# Substitutions in a nanobody against a cyanobacterial DUF1816 protein

A phenylalanine on a target helix lay at the centre of this site, surrounded by leucine, valine and methionine, with a lysine off to one side. The target was a DUF1816 domain-containing protein from Acaryochloridaceae cyanobacterium RU_4_10, and the binder was a nanobody. All structures and binding effects here were computed, and none was measured experimentally.

Target: MTLTLDDRQSILSVGWWLEVGATHPLRISYFGPFEDHTAAECAKHEFLEDFEHEKANIVYARARLCEPRQRVIYENELTIEDLKTSPPTFFEALVMR

Starting nanobody: EVQLVESGGGLVQAGGSLRLSCAASGRTFGIYITGWFRQAPGKERTFVARISWTGGGPYYADSVKGRFTISRDNAKNTVYLQMNSLKPEDTAIYYCAALMIDSDDDFNAYWGQGTQVTVSS

Structure prediction before any mutation:
Amino acid sequence: MTLTLDDRQSILSVGWWLEVGATHPLRISYFGPFEDHTAAECAKHEFLEDFEHEKANIVYARARLCEPRQRVIYENELTIEDLKTSPPTFFEALVMR
Amino acid sequence: EVQLVESGGGLVQAGGSLRLSCAASGRTFGIYITGWFRQAPGKERTFVARISWTGGGPYYADSVKGRFTISRDNAKNTVYLQMNSLKPEDTAIYYCAALMIDSDDDFNAYWGQGTQVTVSS
């Protein structure tokens, strides 16, 4: 086990990530990286099945090949670059809040 | 501080086309993303399309993909929505919204007053 898991999670590398946009608070979170696209898609599916509850004010979840700059990006840390690539539902959440 | 004015709405027959404009004035540099929303009678306002001012591709709601095109003219501070193959279900008030990142960690959204689009059969 594994302190190595925490070490890996503090290093943000290019890879397949589960990217989740949510409200309350408005934020983008990254989970991973996963070994490949299929692993990230499976994690997305499992995440969304648990969604019905806490409820997670999930606006979107997607598997994405990227290099996140932070594990969690809160509203006051968002940049235009974050928004250019975000799904339309996140833009909608931001402008209608 | 930023004002958005929509224009180009009207009455059109199904299968027809309209082009909406969203002209921005005031302190326009800080506007990075502009989008179109619509609200049909008795319904909630819903997303139609968005475009960034500095690059990146546009995004569309599935219901308008292939029929609507969003574009911009930076010299005129104007965003356009070209609407082709219009259907009665496209009938709505169309609103322009712009998102700025200005001071103090806040995103600020600005909305226009809306322009009516009515598609008759």
């Amino acid at each position: 086990m594994t302190l190595t898991l925490d070490d890996r999670q503090s290093i943000l590398s290019v890879g397949w990530w589960l990217e989740v946009g949510a409200t309350h608070p408005l934020r983008i979170s990254y989970f991973g990286p996963f070994e490949d696209h299929t692993a990230a898609e499976c994690a997305k599916h499992e995440f969304l099945e648990d969604f019905e509850h806490e409820k997670a004010n999930i606006v979107y979840a997607r598997a994405r090949l990227c290099e996140p700059r932070q594990r969690v990006i809160y509203e006051n840390e968002l940049t235009i670059e974050d928004l250019k690539t975000s799904p339309p539902t996140f833009f909608e959440a931001l402008v209608m809040r | 501080e930023v004002q958005l004015v929509e224009s180009g709405g009207g009455l059109v027959q199904a299968g027809g086309s309209l082009r909406l404009s969203c002209a921005a004035s005031g302190r326009t540099f800080g506007i990075y993303i502009t989008g179109w929303f619509r609200q049909a009678p008795g319904k909630e306002r819903t997303f139609v399309a968005r475009i960034s001012w500095t690059g990146g591709g546009p995004y569309y709601a599935d219901s308008v993909k292939g029929r609507f095109t969003i574009s911009r003219d930076n010299a005129k501070n104007t965003v356009y929505l070209q609407m082709n193959s219009l259907k009665p279900e496209d009938t709505a008030i169309y609103y322009c919204a712009a998102l700025m990142i200005d001071s103090d960690d806040d995103f600020n959204a600005y909305w226009g007053q809306g322009t009516q689009v009515t598609v008759s059969s």

Numbering runs sequentially along each chain, without an antibody scheme. Substitutions are always in the binder, and each variant was compared with the parent sequence, the best design up to that point.

## Leu99→Gly and Asp105→Glu

In CDR3, Leu99 packed against target Phe91, Leu94 and Val95, while Asp105 grazed target Glu75 and Asn76. Predicted binding was diminished, and the parent stayed. No reliable pose emerged. Glycine has no side chain, so it may have left a hole over the hydrophobic patch.

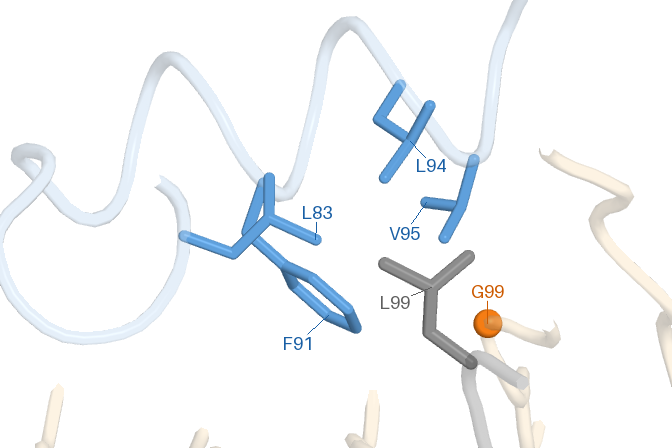
Leu99→Gly near target Leu83, Phe91, Leu94 and Val95, with the old side chain gray, the new orange and the target blue. Throughout, dashed lines are the polar contacts of just the one model drawn; some don't hold up in repeat predictions, and the text doesn't count them.

## Arg50→Leu, Asp105→Gln and Ala109→Trp

Arg50 in CDR2 hydrogen-bonded to target Leu83 and Ser86 and leaned on Phe91. Asp105 was peripheral, and Ala109 touched target Val95. The computed outcome was a loss, so none was kept. The complex could not be modelled confidently; leucine may have lacked arginine's reach, or tryptophan may have crowded target Val95.

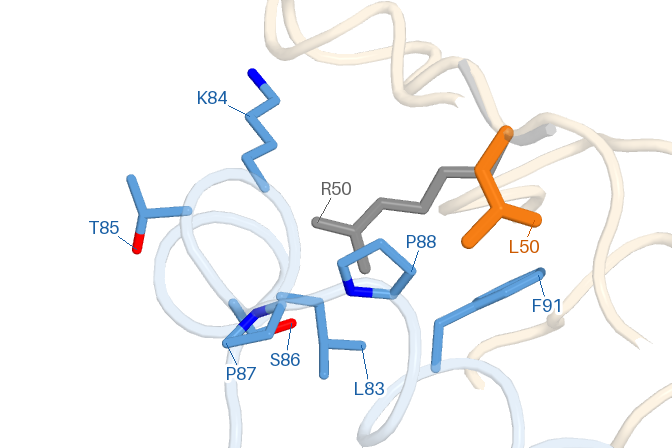
Arg50→Leu, overlaid on the parent's pose, beside target Leu83 through Pro88 and Phe91.

## Tyr32→Trp and Ala97→Phe

Tyr32 in CDR1 rested on target Ile80, and Ala97 in CDR3 scarcely reached target Phe91. The predicted binding call was a gain, making this the parent sequence. Phe97 packed against target Phe91 and Val95, while Trp32 held no steady contact. The new phenyl ring plausibly filled space that alanine had left empty, although it was not tested alone.

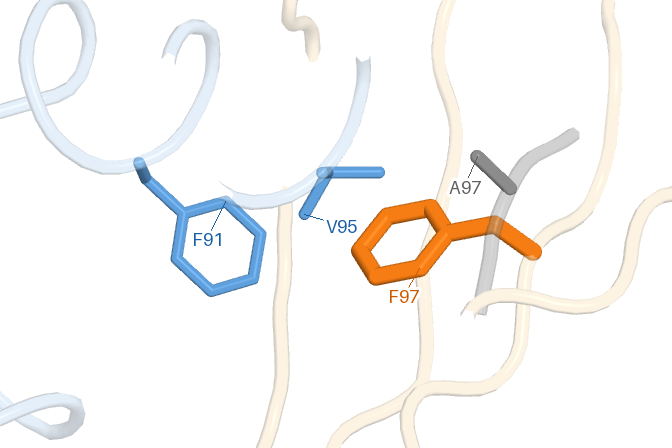
Ala97→Phe with target Phe91 and Val95.

## Gly56→Ser and Phe107→Leu

Gly56 brushed target Lys84. Phe107 lay against target Leu78, Leu83 and Leu94, its backbone hydrogen-bonded to target Arg97. In the model, this variant greatly underperformed the parent and was dropped. Without a dependable pose the cause was unclear, but serine may have strained a CDR2 turn that relied on glycine's flexibility.

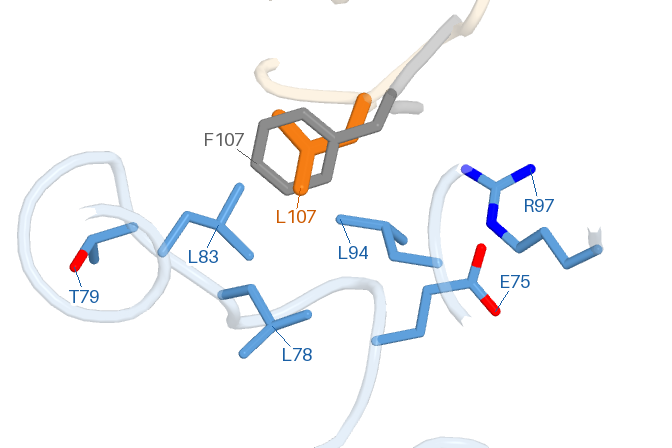
Phe107→Leu among target Glu75, Leu78, Leu83, Leu94 and Arg97.

## Arg50→Asp and Tyr59→His

Arg50 bonded to the backbone of target Leu83, Lys84 and Ser86 and touched Phe91. Tyr59 covered target Thr85, Ser86 and Pro88. There was reason to expect much weaker binding, and the parent stood. No pose was convincing. Aspartate is short and negative, probably a poor partner for backbone carbonyls and an aromatic ring.

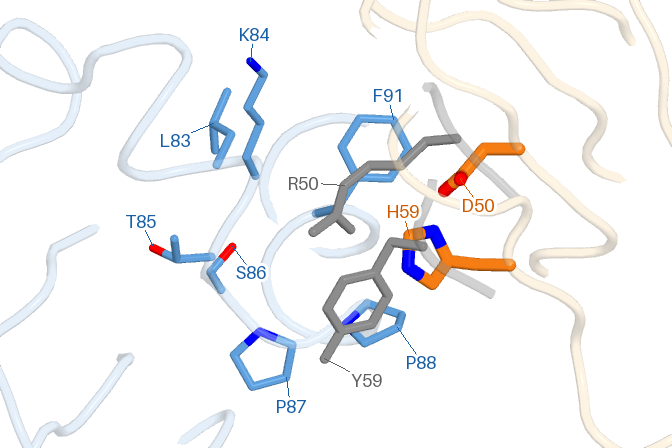
Arg50→Asp and Tyr59→His beside target Leu83 through Pro88 and Phe91.

## Gly55→Asp, Asp105→Gly and Phe107→Leu

Gly55 had no steady contact, Asp105 grazed target Asn76, and Phe107 still covered the three target leucines. Together these substitutions improved predicted binding and were carried forward.

Asp55 formed a salt bridge with target Lys84, a plausible source of the gain despite the like charge of target Glu81 nearby. Gly105 made no lasting contact. Leu107 retained target Leu94 and the backbone bond to Arg97, while binder Trp32 took up target Leu78 and Leu83. Leucine was therefore tolerable at 107, casting suspicion on the earlier Gly56→Ser.

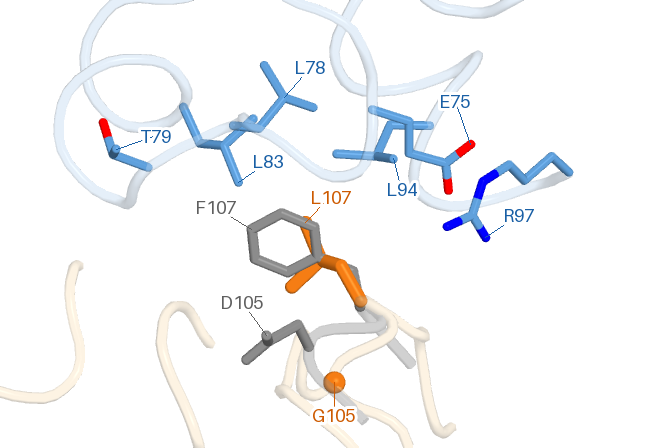
Phe107→Leu and Asp105→Gly near target Glu75, Leu78, Leu83, Leu94 and Arg97.

## Ser52→Glu and Tyr59→Met

Ser52 touched target Lys84, and Tyr59 touched target Pro88. Modelled binding was essentially unaffected, so the parent remained. Glu52 added a salt bridge to that lysine and Met59 kept the proline contact, but binder Phe47 and Arg50 each lost a hydrogen bond. These changes may have cancelled out.

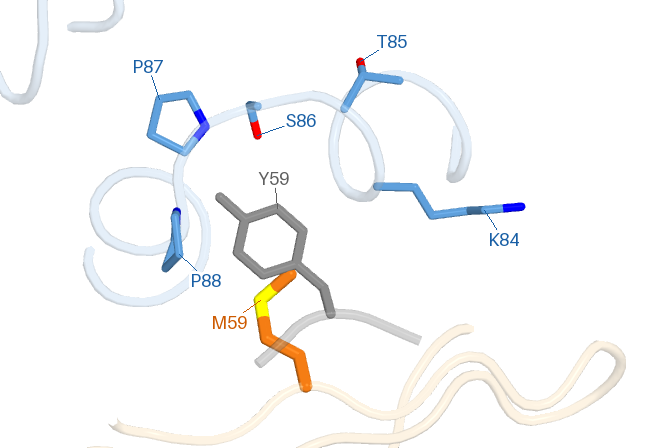
Tyr59→Met beside target Lys84 through Pro88.

## Trp32→Tyr and Ala109→Thr

Trp32 now spanned target Leu78, Thr79, Ile80 and Leu83, and Ala109 sat against target Val95. The predicted outcome was a large loss, and the pair was discarded. No trustworthy pose was found. Tyrosine may have covered less surface, or branched threonine may have been too bulky for alanine's place.

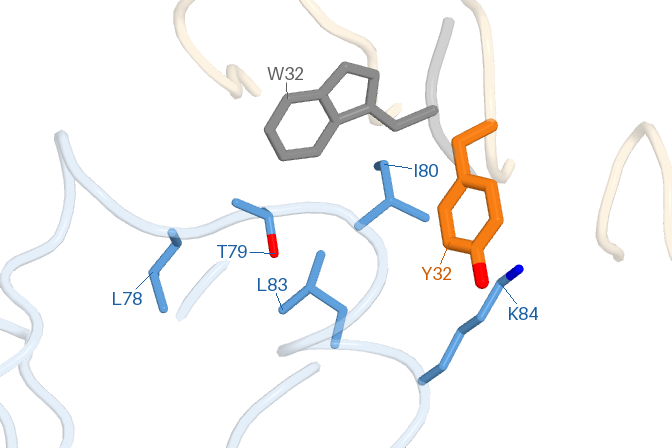
Trp32→Tyr with target Leu78, Thr79, Ile80, Leu83 and Lys84.

## Leu99→Tyr, Leu107→Ile and Asn108→Thr

Leu99 contacted target Phe91 and Val95, Leu107 held target Leu94 and Arg97, and Asn108 had no stable partner. The computed call was a large loss, leaving the parent in place. The pose was unresolved, but both leucines may have depended on their shape: tyrosine is larger, and isoleucine branches closer to the backbone.

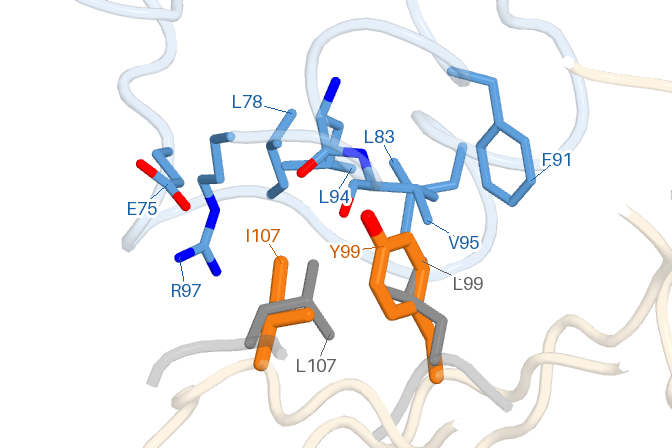
Leu99→Tyr and Leu107→Ile near target Leu83, Phe91, Leu94, Val95 and Arg97.

## Thr54→Asp and Tyr59→Ser

Thr54 only skimmed target Ile80, while Tyr59 lay on target Pro88. This variant was predicted to outperform the parent and replaced it. Asp54 made another salt bridge to target Lys84, again close to Glu81, and Ser59 lost touch with the target. The added charge pairing seemed the likelier benefit, and the proline contact appeared dispensable.

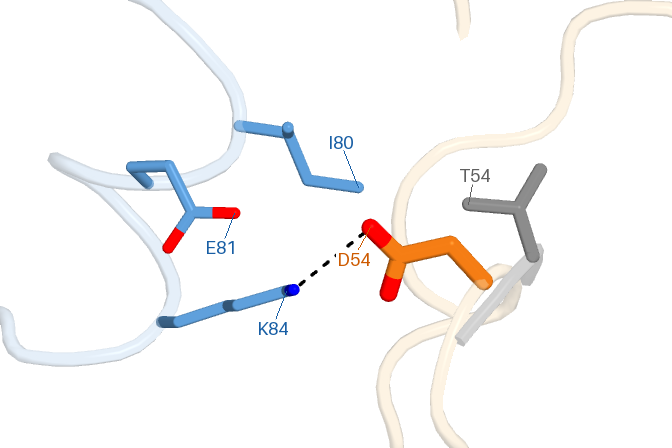
Thr54→Asp with target Ile80, Glu81 and Lys84.

## Asp54→Phe and Phe97→Arg

Asp54 paired with target Lys84, and Phe97 packed against target Phe91. Binding was expected to be much weaker, so neither was adopted. No credible pose remained. Besides removing a salt bridge, the pair put a charge against the hydrophobic centre, where burying it would probably be costly.

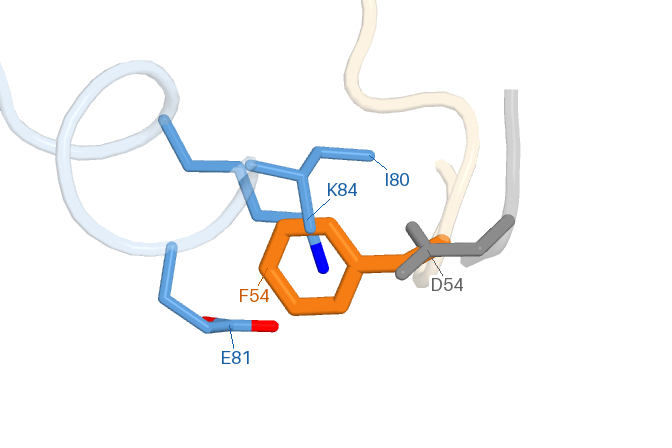
Asp54→Phe, overlaid on the parent's pose, near target Ile80, Glu81 and Lys84.

## Trp32→Phe, Arg50→Phe and Asp54→Glu

Trp32 covered target Leu78, Thr79, Ile80 and Leu83. Arg50 bonded to target Lys84 and Ser86 and touched Phe91, and Asp54 held its salt bridge. The substitutions had little effect on predicted binding and were not retained.

Phe32 kept only target Thr79 and Ile80, and Glu54 had no steady partner. Phe50, however, packed against target Leu83, Lys84 and Phe91. A large ring could apparently make up for arginine's hydrogen bonds in this combination.

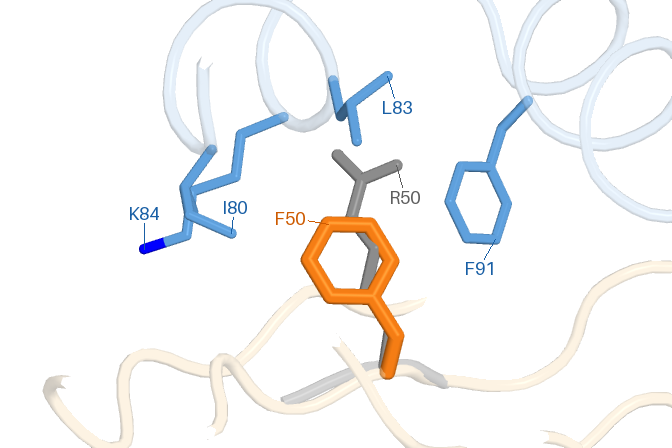
Arg50→Phe, with the parent overlaid on the new pose, among target Ile80, Leu83, Lys84 and Phe91.

## Ile33→Asn, Arg50→Pro and Leu99→Ile

All three original residues touched target Phe91; Ile33 also met target Leu83, and Arg50 supplied hydrogen bonds. Computed binding was sharply diminished, and the parent was kept. The model gave no firm pose. Polar asparagine, backbone-constraining proline and a reshaped residue 99 could each have disturbed the packing around that target ring.

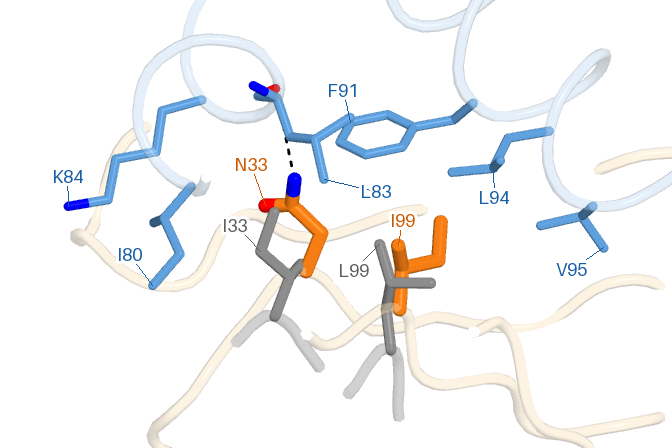
Leu99→Ile and Ile33→Asn near target Ile80, Leu83, Phe91, Leu94 and Val95.

## Asp54→Asn, Phe97→Pro and Leu99→Ser

Asp54 was paired with target Lys84, while Phe97 and Leu99 both pressed on target Phe91. The modelled outcome was a large loss, and the variant was set aside. Its pose was uncertain, but shrinking two hydrophobic side chains at the centre probably mattered, perhaps along with the lost charge.

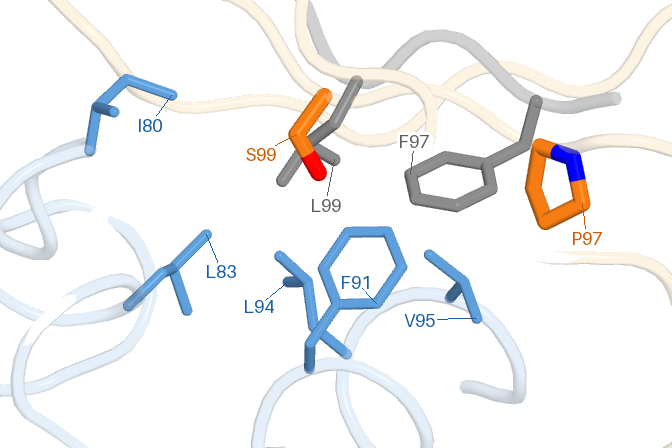
Leu99→Ser and Phe97→Pro near target Leu83, Phe91, Leu94 and Val95.

## Ser52→Asn, Ser103→Glu and Asp106→Arg

Ser52 lay against target Lys84, whereas Ser103 and Asp106 made no consistent contact. The predicted call was a gain, and this became the parent sequence. Asn52 stayed on the lysine, Glu103 remained free, and Arg106 just reached target Glu75. Elsewhere, binder Leu99 regained target Leu94 while Phe47 lost contacts. The charge reversal at 106 may have suited the glutamate, but the contacts did not clearly explain the result.

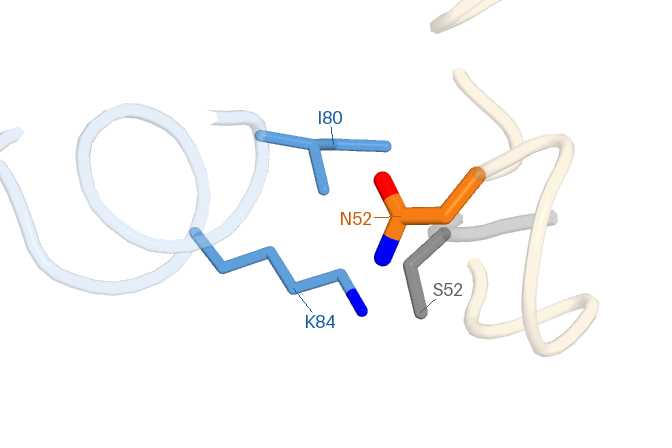
Ser52→Asn with target Ile80 and Lys84.

## Ser59→Tyr, Leu99→Val and Ala109→Pro

Ser59 had no steady contact, Leu99 packed on target Phe91 and Leu94, and Ala109 met target Val95. The variant fell far below the parent in predicted binding and was dropped. No pose could be trusted. Valine may have been too short, or proline may have distorted the end of CDR3.

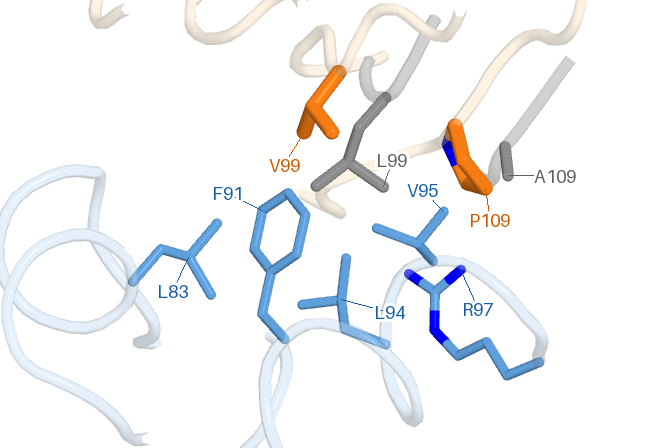
Leu99→Val and Ala109→Pro near target Leu83, Phe91, Leu94, Val95 and Arg97.

## Phe29→Asp, Ser59→Tyr and Ile101→Met

None of the three original residues held the target steadily. Binding was expected to be neither stronger nor weaker, so the parent stood. Tyr59 recovered target Pro88 and Met101 reached target Asn76, while Asp29 stayed unengaged. Binder Phe97 lost target Val95, which may have offset these additions at the rim.

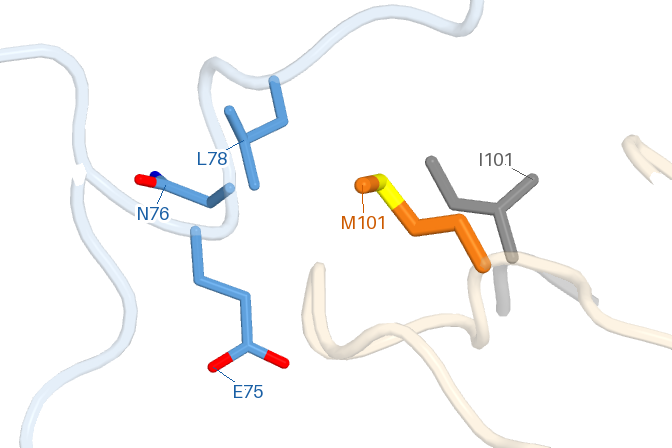
Ile101→Met beside target Glu75, Asn76 and Leu78.

## The resulting design

The best design carried Tyr32→Trp, Ser52→Asn, Thr54→Asp, Gly55→Asp, Tyr59→Ser, Ala97→Phe, Ser103→Glu, Asp105→Gly, Asp106→Arg and Phe107→Leu. It was predicted to bind far better than the starting nanobody, with moderate confidence in the modelled interface.

Final nanobody: EVQLVESGGGLVQAGGSLRLSCAASGRTFGIWITGWFRQAPGKERTFVARINWDDGGPSYADSVKGRFTISRDNAKNTVYLQMNSLKPEDTAIYYCFALMIDEDGRLNAYWGQGTQVTVSS

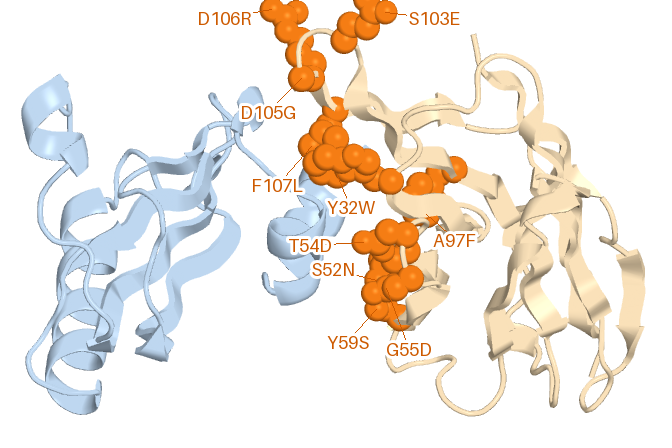
The final complex, with the target pale blue, the binder pale orange and side chains differing from the start as orange spheres.

## What this target wants from a binder

The predictions favored hydrophobic packing around target Phe91, Leu94, Val95 and Met96. Binder Ile33, Phe97 and Leu99 supplied it, supported by framework Phe37, Phe47 and Trp111. Position 50 suited a large side chain, arginine or phenylalanine, that reached target Phe91. Trp32 covered target Ile80 and Leu83, and position 107 accepted leucine or phenylalanine while its backbone bonded to target Arg97.

Beside this patch, the predictions favored aspartates at binder positions 54 and 55, paired with target Lys84. Extra contact at the rim, from positions 59 or 101, brought no evident benefit.

The models argued against replacing Leu99 or Ala109, putting arginine or proline at 97, or shortening the side chain at 50: every such variant lost predicted binding. Because substitutions always came in groups, these preferences remained inferences about individual positions.